Researcher: The target is UPF0235 protein LBJ_1240 from Leptospira borgpetersenii serovar Hardjo-bovis, possibly just one domain of it.

Its sequence: MKFTVRVKPNSKKIFFRKEEDGSVTIAVREPALEGKANEAVIETISREMKIPKRKIRIVSGEKGKKKTIEIDP

The starting nanobody: QVQLQESGGGLVQAGGSLRLSCAKSGRTSSISAMGWFRQAPGKEREFVAAINLWFDVTNYADSVKGRFTILRDKGMNTAYLQMNSLEPEDTAVYYCAATRLLSVNEEAFDFWGQGTQVTVSS

Folding the sequences together gives this model.
Amino acid sequence: MKFTVRVKPNSKKIFFRKEEDGSVTIAVREPALEGKANEAVIETISREMKIPKRKIRIVSGEKGKKKTIEIDP
Amino acid sequence: QVQLQESGGGLVQAGGSLRLSCAKSGRTSSISAMGWFRQAPGKEREFVAAINLWFDVTNYADSVKGRFTILRDKGMNTAYLQMNSLEPEDTAVYYCAATRLLSVNEEAFDFWGQGTQVTVSS
Repeated sequence: MKFTVRVKPNSKKIFFRKEEDGSVTIAVREPALEGKANEAVIETISREMKIPKRKIRIVSGEKGKKKTIEIDP
Repeated sequence: QVQLQESGGGLVQAGGSLRLSCAKSGRTSSISAMGWFRQAPGKEREFVAAINLWFDVTNYADSVKGRFTILRDKGMNTAYLQMNSLEPEDTAVYYCAATRLLSVNEEAFDFWGQGTQVTVSS
């Protein structure tokens, strides 16, 4: 399964939600530095969805705020 | 803005089954998970089950695993709680809940229905 998220770095609150316009936002505390935000995105999805981290990958947009996520069956 | 209406409660004998329904209405396009909680007389409200409406990921309280199943329809307007092998200890007011968070964790829920009574007689 693939979906796209908009990442909000440097957030005081951590959240993972669907917006009214159908877009999906992930807010993380970490800065937009390479690797740190990506790690936080995977951790947040894993914790909130109860999905093992090994099933979660960022398949595009690793350096941008708009990332495509793939979750294995 | 978001309104939740439960139905399907009632009286049932131990060992029996009921299916609860919850319809959401209003500004529901951002609702991403639905769940069920219950409150017995003199007790705190407790988590029963939740379903993520995007991926169909579920979470159940240990006390209901294997007996209850949370379901939703394709239109994402209605969630169900199929309750099998009911016991007198399942007697409670059952509340539908919803959240905009993509979460199945019990602390995520902030929209609530009015509740429906389920009574399980021995």

Numbering runs sequentially along each chain, without an antibody scheme. Where is the site?

Modeller: It spans the target's strand residues Met1, Phe3, Phe15 to Lys18 and Val24, helical Arg47 to Met49, and loop residues Lys50 and Ile51. All structures here are predictions, and each binding verdict is computed from them, not measured. The starting nanobody has no reliable placement on the target.

Researcher: The first trial is S32Q/F55W/R100N, one substitution in each CDR loop. What happens?

Modeller: The modelled interface improves greatly, making this the incumbent, the best design so far. Gln32 hydrogen-bonds to the target's Lys18 backbone, while Asn100 only grazes its Arg17. Trp55 lies against the target's Met1, Phe3, Phe16 and Met49, a hydrophobic patch that plausibly suits a broad indole ring. The three substitutions share the credit.

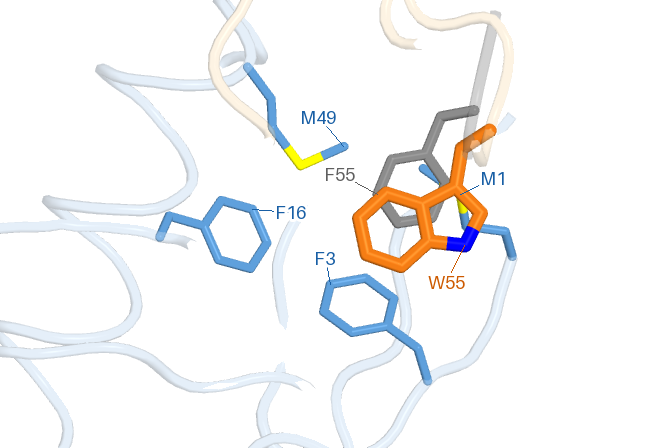
F55W beside target Met1, Phe3, Phe16 and Met49, with the old side chain gray, the new one orange and target residues blue. In every panel, a dashed line is a polar contact in that particular model; the text follows the consensus of the predictions, so the two can differ.

Researcher: What about N52D/W54V, in CDR2?

Modeller: Predicted binding is stronger, and both substitutions are kept. Asp52 meets the target's Met49, where Asn52 had no steady contact. Val54 touches the target's Lys18 as tryptophan did, so a large ring seems unnecessary there. The binder's Leu102 loses contact with target Arg17, Lys18 and Val24, which leaves the gain hard to explain.

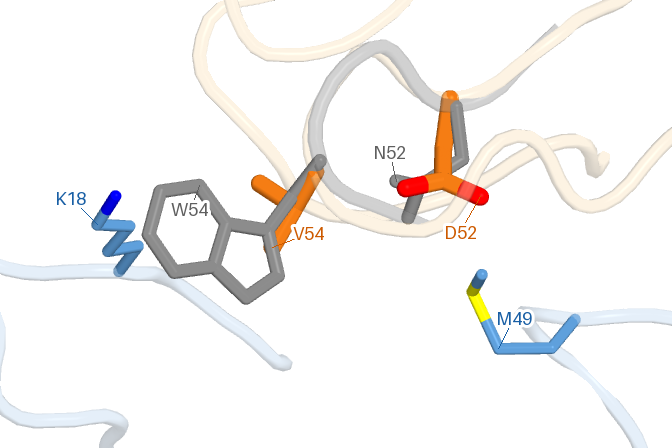
N52D/W54V with target Lys18 and Met49.

Researcher: And L102K/V104I, in CDR3?

Modeller: Predicted affinity decreases sharply, with no dependable pose. In the incumbent, Leu102 forms a backbone-to-backbone hydrogen bond with the target's Phe16 and rests against it. Val104 bonds likewise to target Glu48 and touches Met49 and Lys50. Lysine's charge looks the harsher change, but this pair cannot separate the two.

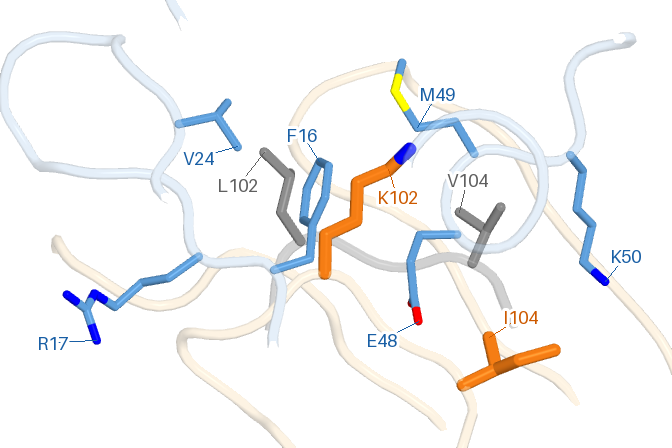
L102K/V104I with target Phe16, Glu48, Met49 and Lys50.

Researcher: Back on the incumbent, how does N105G fare?

Modeller: It underperforms badly in silico and cannot be placed with confidence. Asn105 in CDR3 hydrogen-bonds to the backbones of the target's Arg47 and Glu48 and touches its Lys50. Glycine removes the side chain and adds flexibility, which may loosen the loop's hold on the end of the helix.

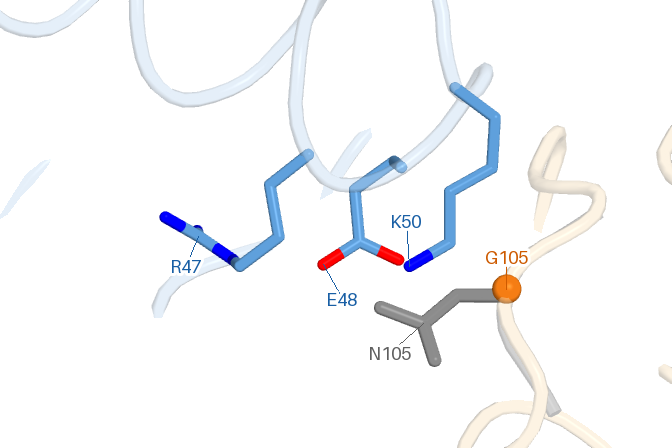
N105G overlaid on the earlier pose, with target Arg47, Glu48 and Lys50.

Researcher: What does L102K do alone?

Modeller: Predicted binding is far weaker, again without a settled pose, so this substitution suffices without V104I. Lysine could in principle keep the backbone bond to the target's Phe16. The likelier problem is a positive charge replacing leucine beside that aromatic ring and near the target's Arg17.

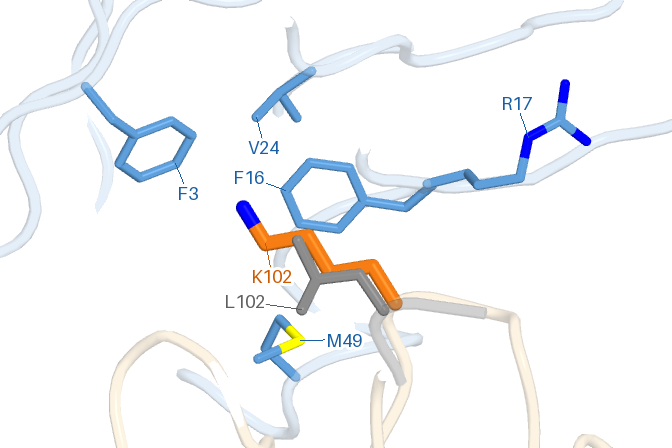
L102K overlaid on the earlier pose, with target Phe16, Arg17 and Val24.

Researcher: How about L102M/S103N?

Modeller: The modelled interface deteriorates severely, and the placement becomes uncertain. Ser103 in CDR3 hydrogen-bonds to both the backbone and the side chain of the target's Glu48. Asparagine may be too long for that arrangement, or flexible methionine may fit the target's Phe16 less well than leucine.

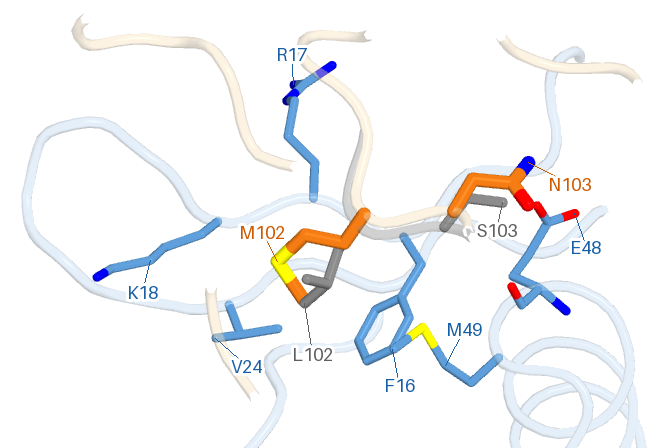
L102M/S103N overlaid on the earlier pose, with target Phe16 and Glu48.

Researcher: What comes of Q32W/V104N?

Modeller: Predicted affinity is much lower, and no clear pose emerges. Tryptophan replaces the CDR1 amide that bonds to the target's Lys18 backbone. Asparagine puts a polar group where Val104 leans on the target's Met49 and Lys50. Either could be costly.

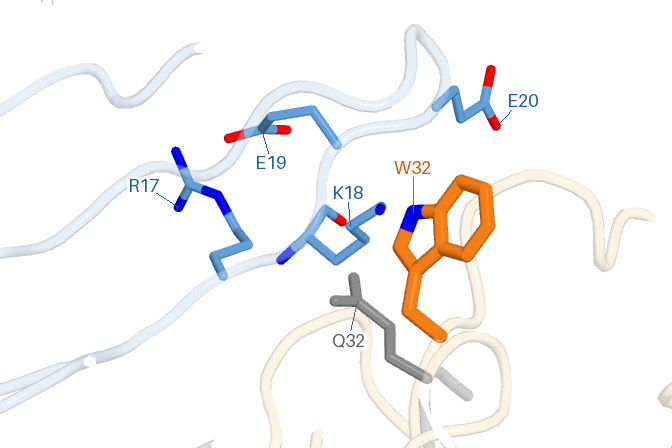
Q32W with target Arg17, Lys18, Glu19 and Glu20.

Researcher: And N100Y/N105E, both in CDR3?

Modeller: This underperforms by a wide margin in silico. Tyr100 skims the target's Arg17, as asparagine did. Glu105 makes a salt bridge with target Lys50 but drops asparagine's hydrogen bonds to Arg47 and Glu48. The binder's Ser103 also loses its bond to the Glu48 backbone. The salt bridge and a few new hydrophobic contacts apparently cannot make up for those losses.

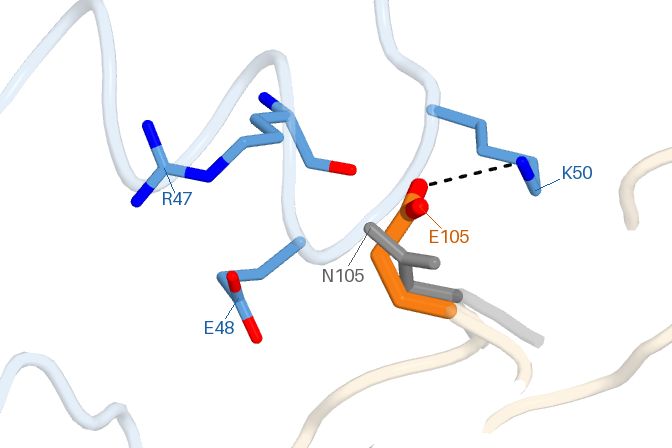
N105E with target Arg47, Glu48 and Lys50.

Researcher: What is the effect of L101I?

Modeller: Predicted affinity decreases steeply. Isoleucine touches the target's Arg17 just as leucine does, but further along CDR3, Ser103 and Asn105 both lose bonds to the target's Glu48 backbone, despite some added contacts elsewhere. Isoleucine branches closer to the main chain, which may shift the loop.

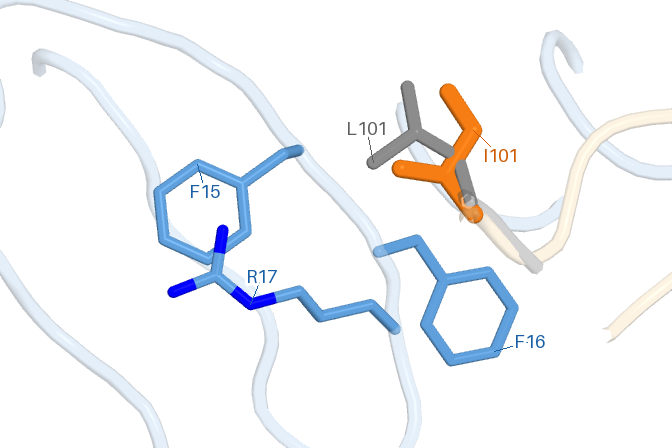
L101I with target Phe15, Phe16 and Arg17.

Researcher: How does V57I/N105R compare?

Modeller: It outperforms the incumbent in silico and takes its place. In CDR2, the longer Ile57 keeps valine's contact with the target's Met49 and also reaches Met1. Arg105 trades asparagine's hydrogen bonds for a salt bridge with target Glu48, though it sits near the like-charged Arg47. The binder's Trp55 gains target Val24, its Leu102 regains Arg17, and its Asn59 bonds to the Met49 backbone. Either substitution could be responsible.

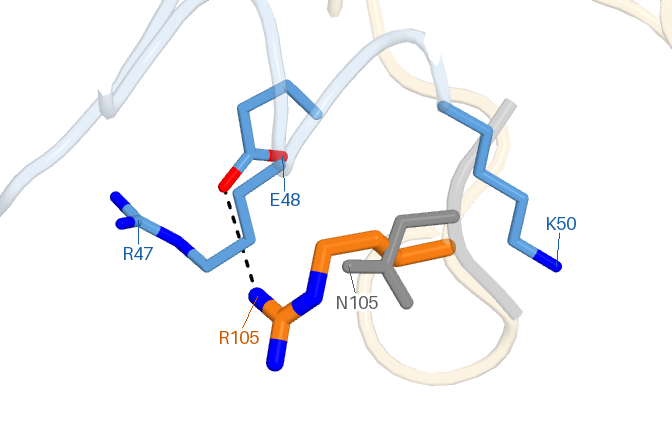
N105R with target Arg47, Glu48 and Lys50.

Researcher: What about A33V, in CDR1?

Modeller: Predicted affinity increases, so Val33 is carried forward. Neither alanine nor valine has a steady target contact, so contacts do not explain this. Valine might support the binder's own loops.

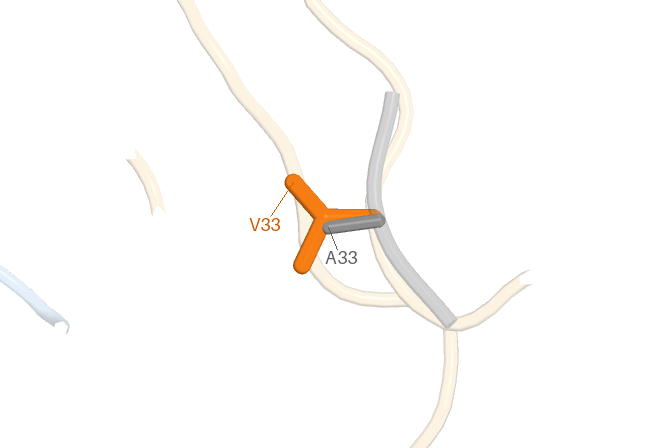
A33V, with no target residue close enough to draw.

Researcher: On that design, how does D52R/L102M/R105N do?

Modeller: Predicted binding is much weaker, and the pose is no longer trustworthy. A long, positive side chain replaces Asp52 beside the target's Met49, methionine replaces Leu102 against its Phe16 and Arg17, and the salt bridge from Arg105 to its Glu48 is given up. L102M has now appeared in two large setbacks, but never alone.

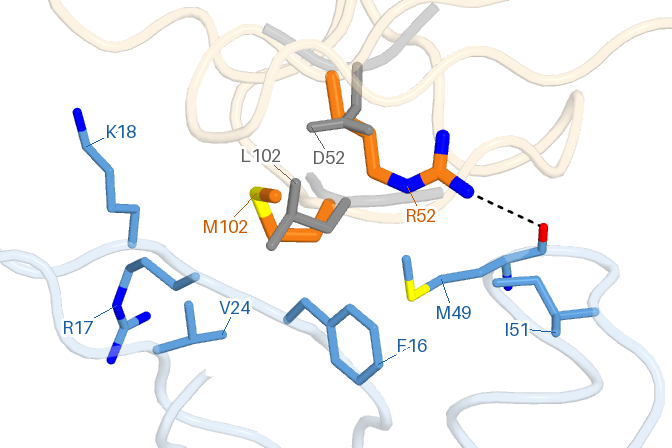
D52R/L102M with target Phe16, Arg17 and Met49.

Researcher: And W55L/V104D?

Modeller: The modelled interface deteriorates drastically, leaving no convincing placement. Leucine offers less surface than Trp55, which covers the target's Met1, Phe3, Phe16 and Val24. Aspartate replaces Val104 with a negative charge beside the target's hydrophobic Met49 and acidic Glu48. Both are plausible causes.

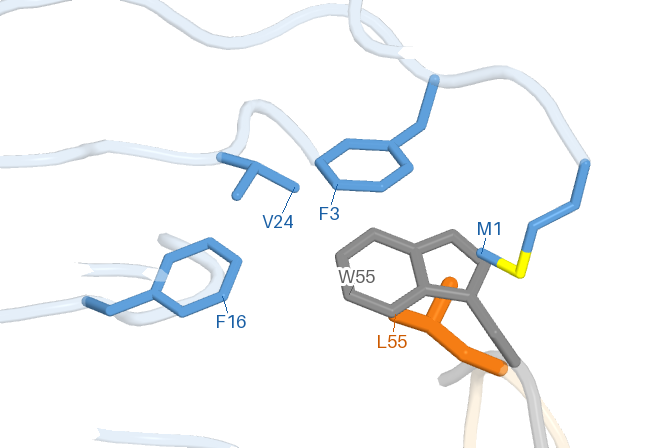
W55L overlaid on the earlier pose, with target Met1, Phe3, Phe16 and Val24.

Researcher: What does N59G give?

Modeller: Predicted affinity is far lower, with the pose unresolved. Asn59 in CDR2 hydrogen-bonds to the backbone of the target's Met49 and Lys50. Glycine has no side chain to do that, which suggests the amide is an anchor, although extra flexibility could also contribute.

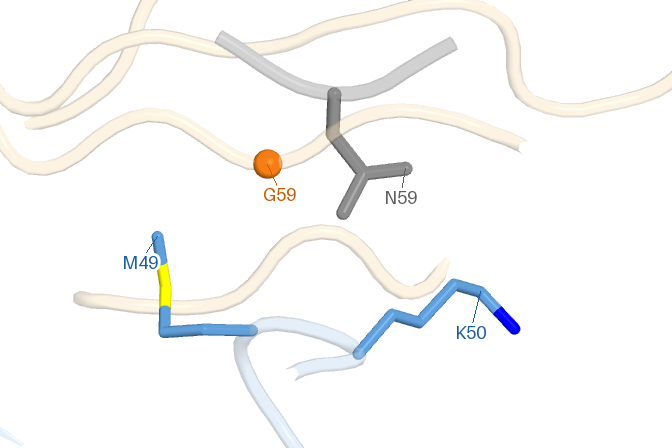
N59G with target Met49 and Lys50.

Researcher: And R105N by itself?

Modeller: Predicted binding is about the same, and the incumbent keeps Arg105. Asparagine gives up the salt bridge but hydrogen-bonds to the target's Glu48 and Arg47 backbone, and avoids the like-charge encounter. This hints that V57I supplied the earlier gain, and that the setback with D52R/L102M/R105N arose from the other two substitutions.

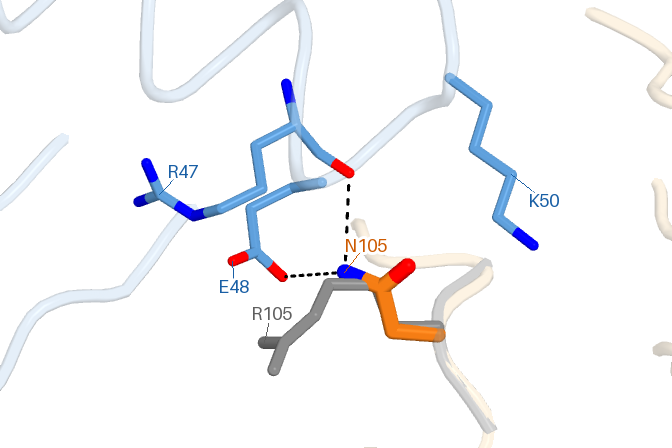
R105N with target Arg47, Glu48 and Lys50.

Researcher: How does D52S/S103L turn out?

Modeller: It underperforms heavily in silico, with no credible pose. Leucine lacks the hydroxyl that Ser103 offers the target's Glu48, and is bulkier. Serine at 52 may also lose aspartate's contact with the target's Met49, so the cause stays open.

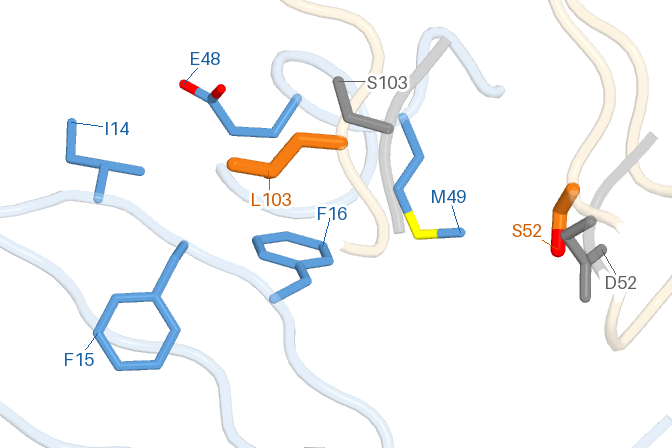
D52S/S103L with target Phe16, Glu48 and Met49.

Researcher: What about D52Y/N59R?

Modeller: Predicted affinity decreases greatly. Tyr52 still touches the target's Met49 and adds a bond to its Glu48 backbone. Arg59 keeps the bond to target Lys50 and reaches Ile51, but loses the one to Met49. Meanwhile the binder's Gln32 lets go of target Arg17 and the Lys18 backbone, and its Trp55 leaves Met1. The larger side chains may tilt the binder away from the strands.

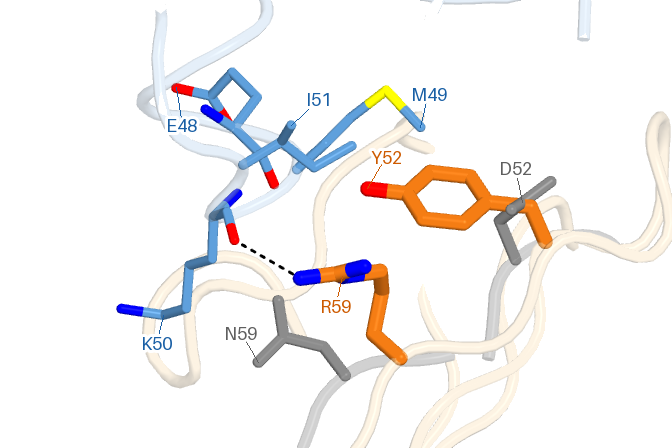
D52Y/N59R with target Glu48, Met49, Lys50 and Ile51.

Researcher: What happens with S103K?

Modeller: Predicted binding is far weaker, and the binder has no well-defined position. Lysine might seem a natural partner for the target's Glu48, but it replaces serine's short-range hydrogen bonding. Together with the asparagine and leucine variants, this suggests there is little room at 103.

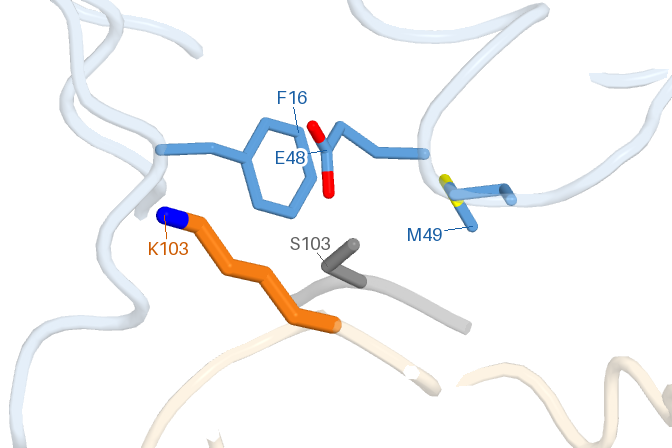
S103K with target Phe16, Glu48 and Met49.

Researcher: And V54I/R105G?

Modeller: The modelled interface deteriorates markedly, and the pose becomes doubtful. Isoleucine only slightly enlarges Val54 beside the target's Lys18, whereas glycine removes Arg105's side-chain contacts with its Arg47 and Glu48. Since glycine at 105 was damaging alone earlier, it is the likelier cause.

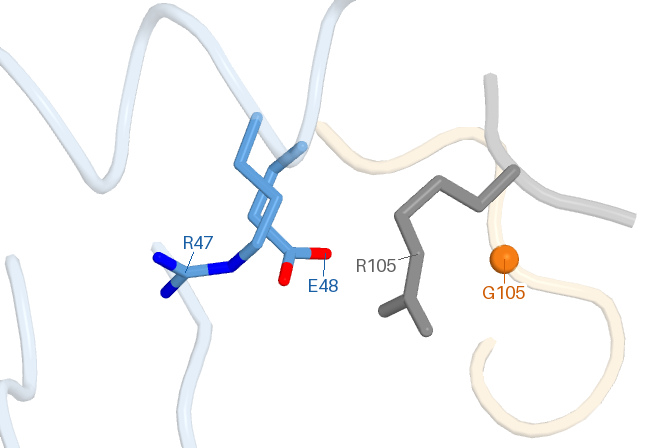
R105G with target Arg47 and Glu48.

Researcher: Which design is best overall?

Modeller: The incumbent reached with A33V, which carries S32Q/A33V/N52D/W54V/F55W/V57I/R100N/N105R. Its predicted binding is far stronger than the starting design's, and its interface is modelled with confidence.

Its sequence: QVQLQESGGGLVQAGGSLRLSCAKSGRTSSIQVMGWFRQAPGKEREFVAAIDLVWDITNYADSVKGRFTILRDKGMNTAYLQMNSLEPEDTAVYYCAATNLLSVREEAFDFWGQGTQVTVSS

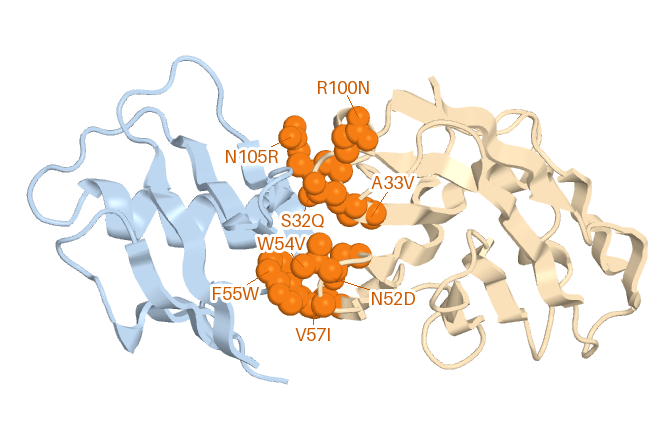
The final complex, with the target pale blue, the binder pale orange and side chains that differ from the start as orange spheres.

Researcher: So what does this target want from a binder?

Modeller: The predictions favor hydrophobic cover on the strands and well-placed hydrogen bonds at the end of the helix. On the strands, the binder's Trp55 spreads over target Met1, Phe3, Phe16 and Val24, with Ile57 joining it at Met1. Its leucines at 101 and 102 meet target Arg17, and Leu102 also bonds to the Phe16 backbone. Its Gln32 and Val54 hold target Lys18.

At the helix, they favor a small hydroxyl at binder position 103 and either arginine or asparagine at 105, all engaging target Glu48. The binder's Val104 and Asp52 sit against target Met49, and its Asn59 amide bonds to the Met49 and Lys50 backbone. Valine is preferred to alanine at binder position 33, without steady contact.

Single substitutions argue against glycine at binder positions 59 and 105, lysine at 102 and 103, and isoleucine at 101. Combined ones cast less certain doubt on bulk at 52, a smaller side chain at 55 and polar residues at 104. Above all, the predictions favor preserving the hydrogen bonds to the target's backbone, since new contacts seldom make up for losing them.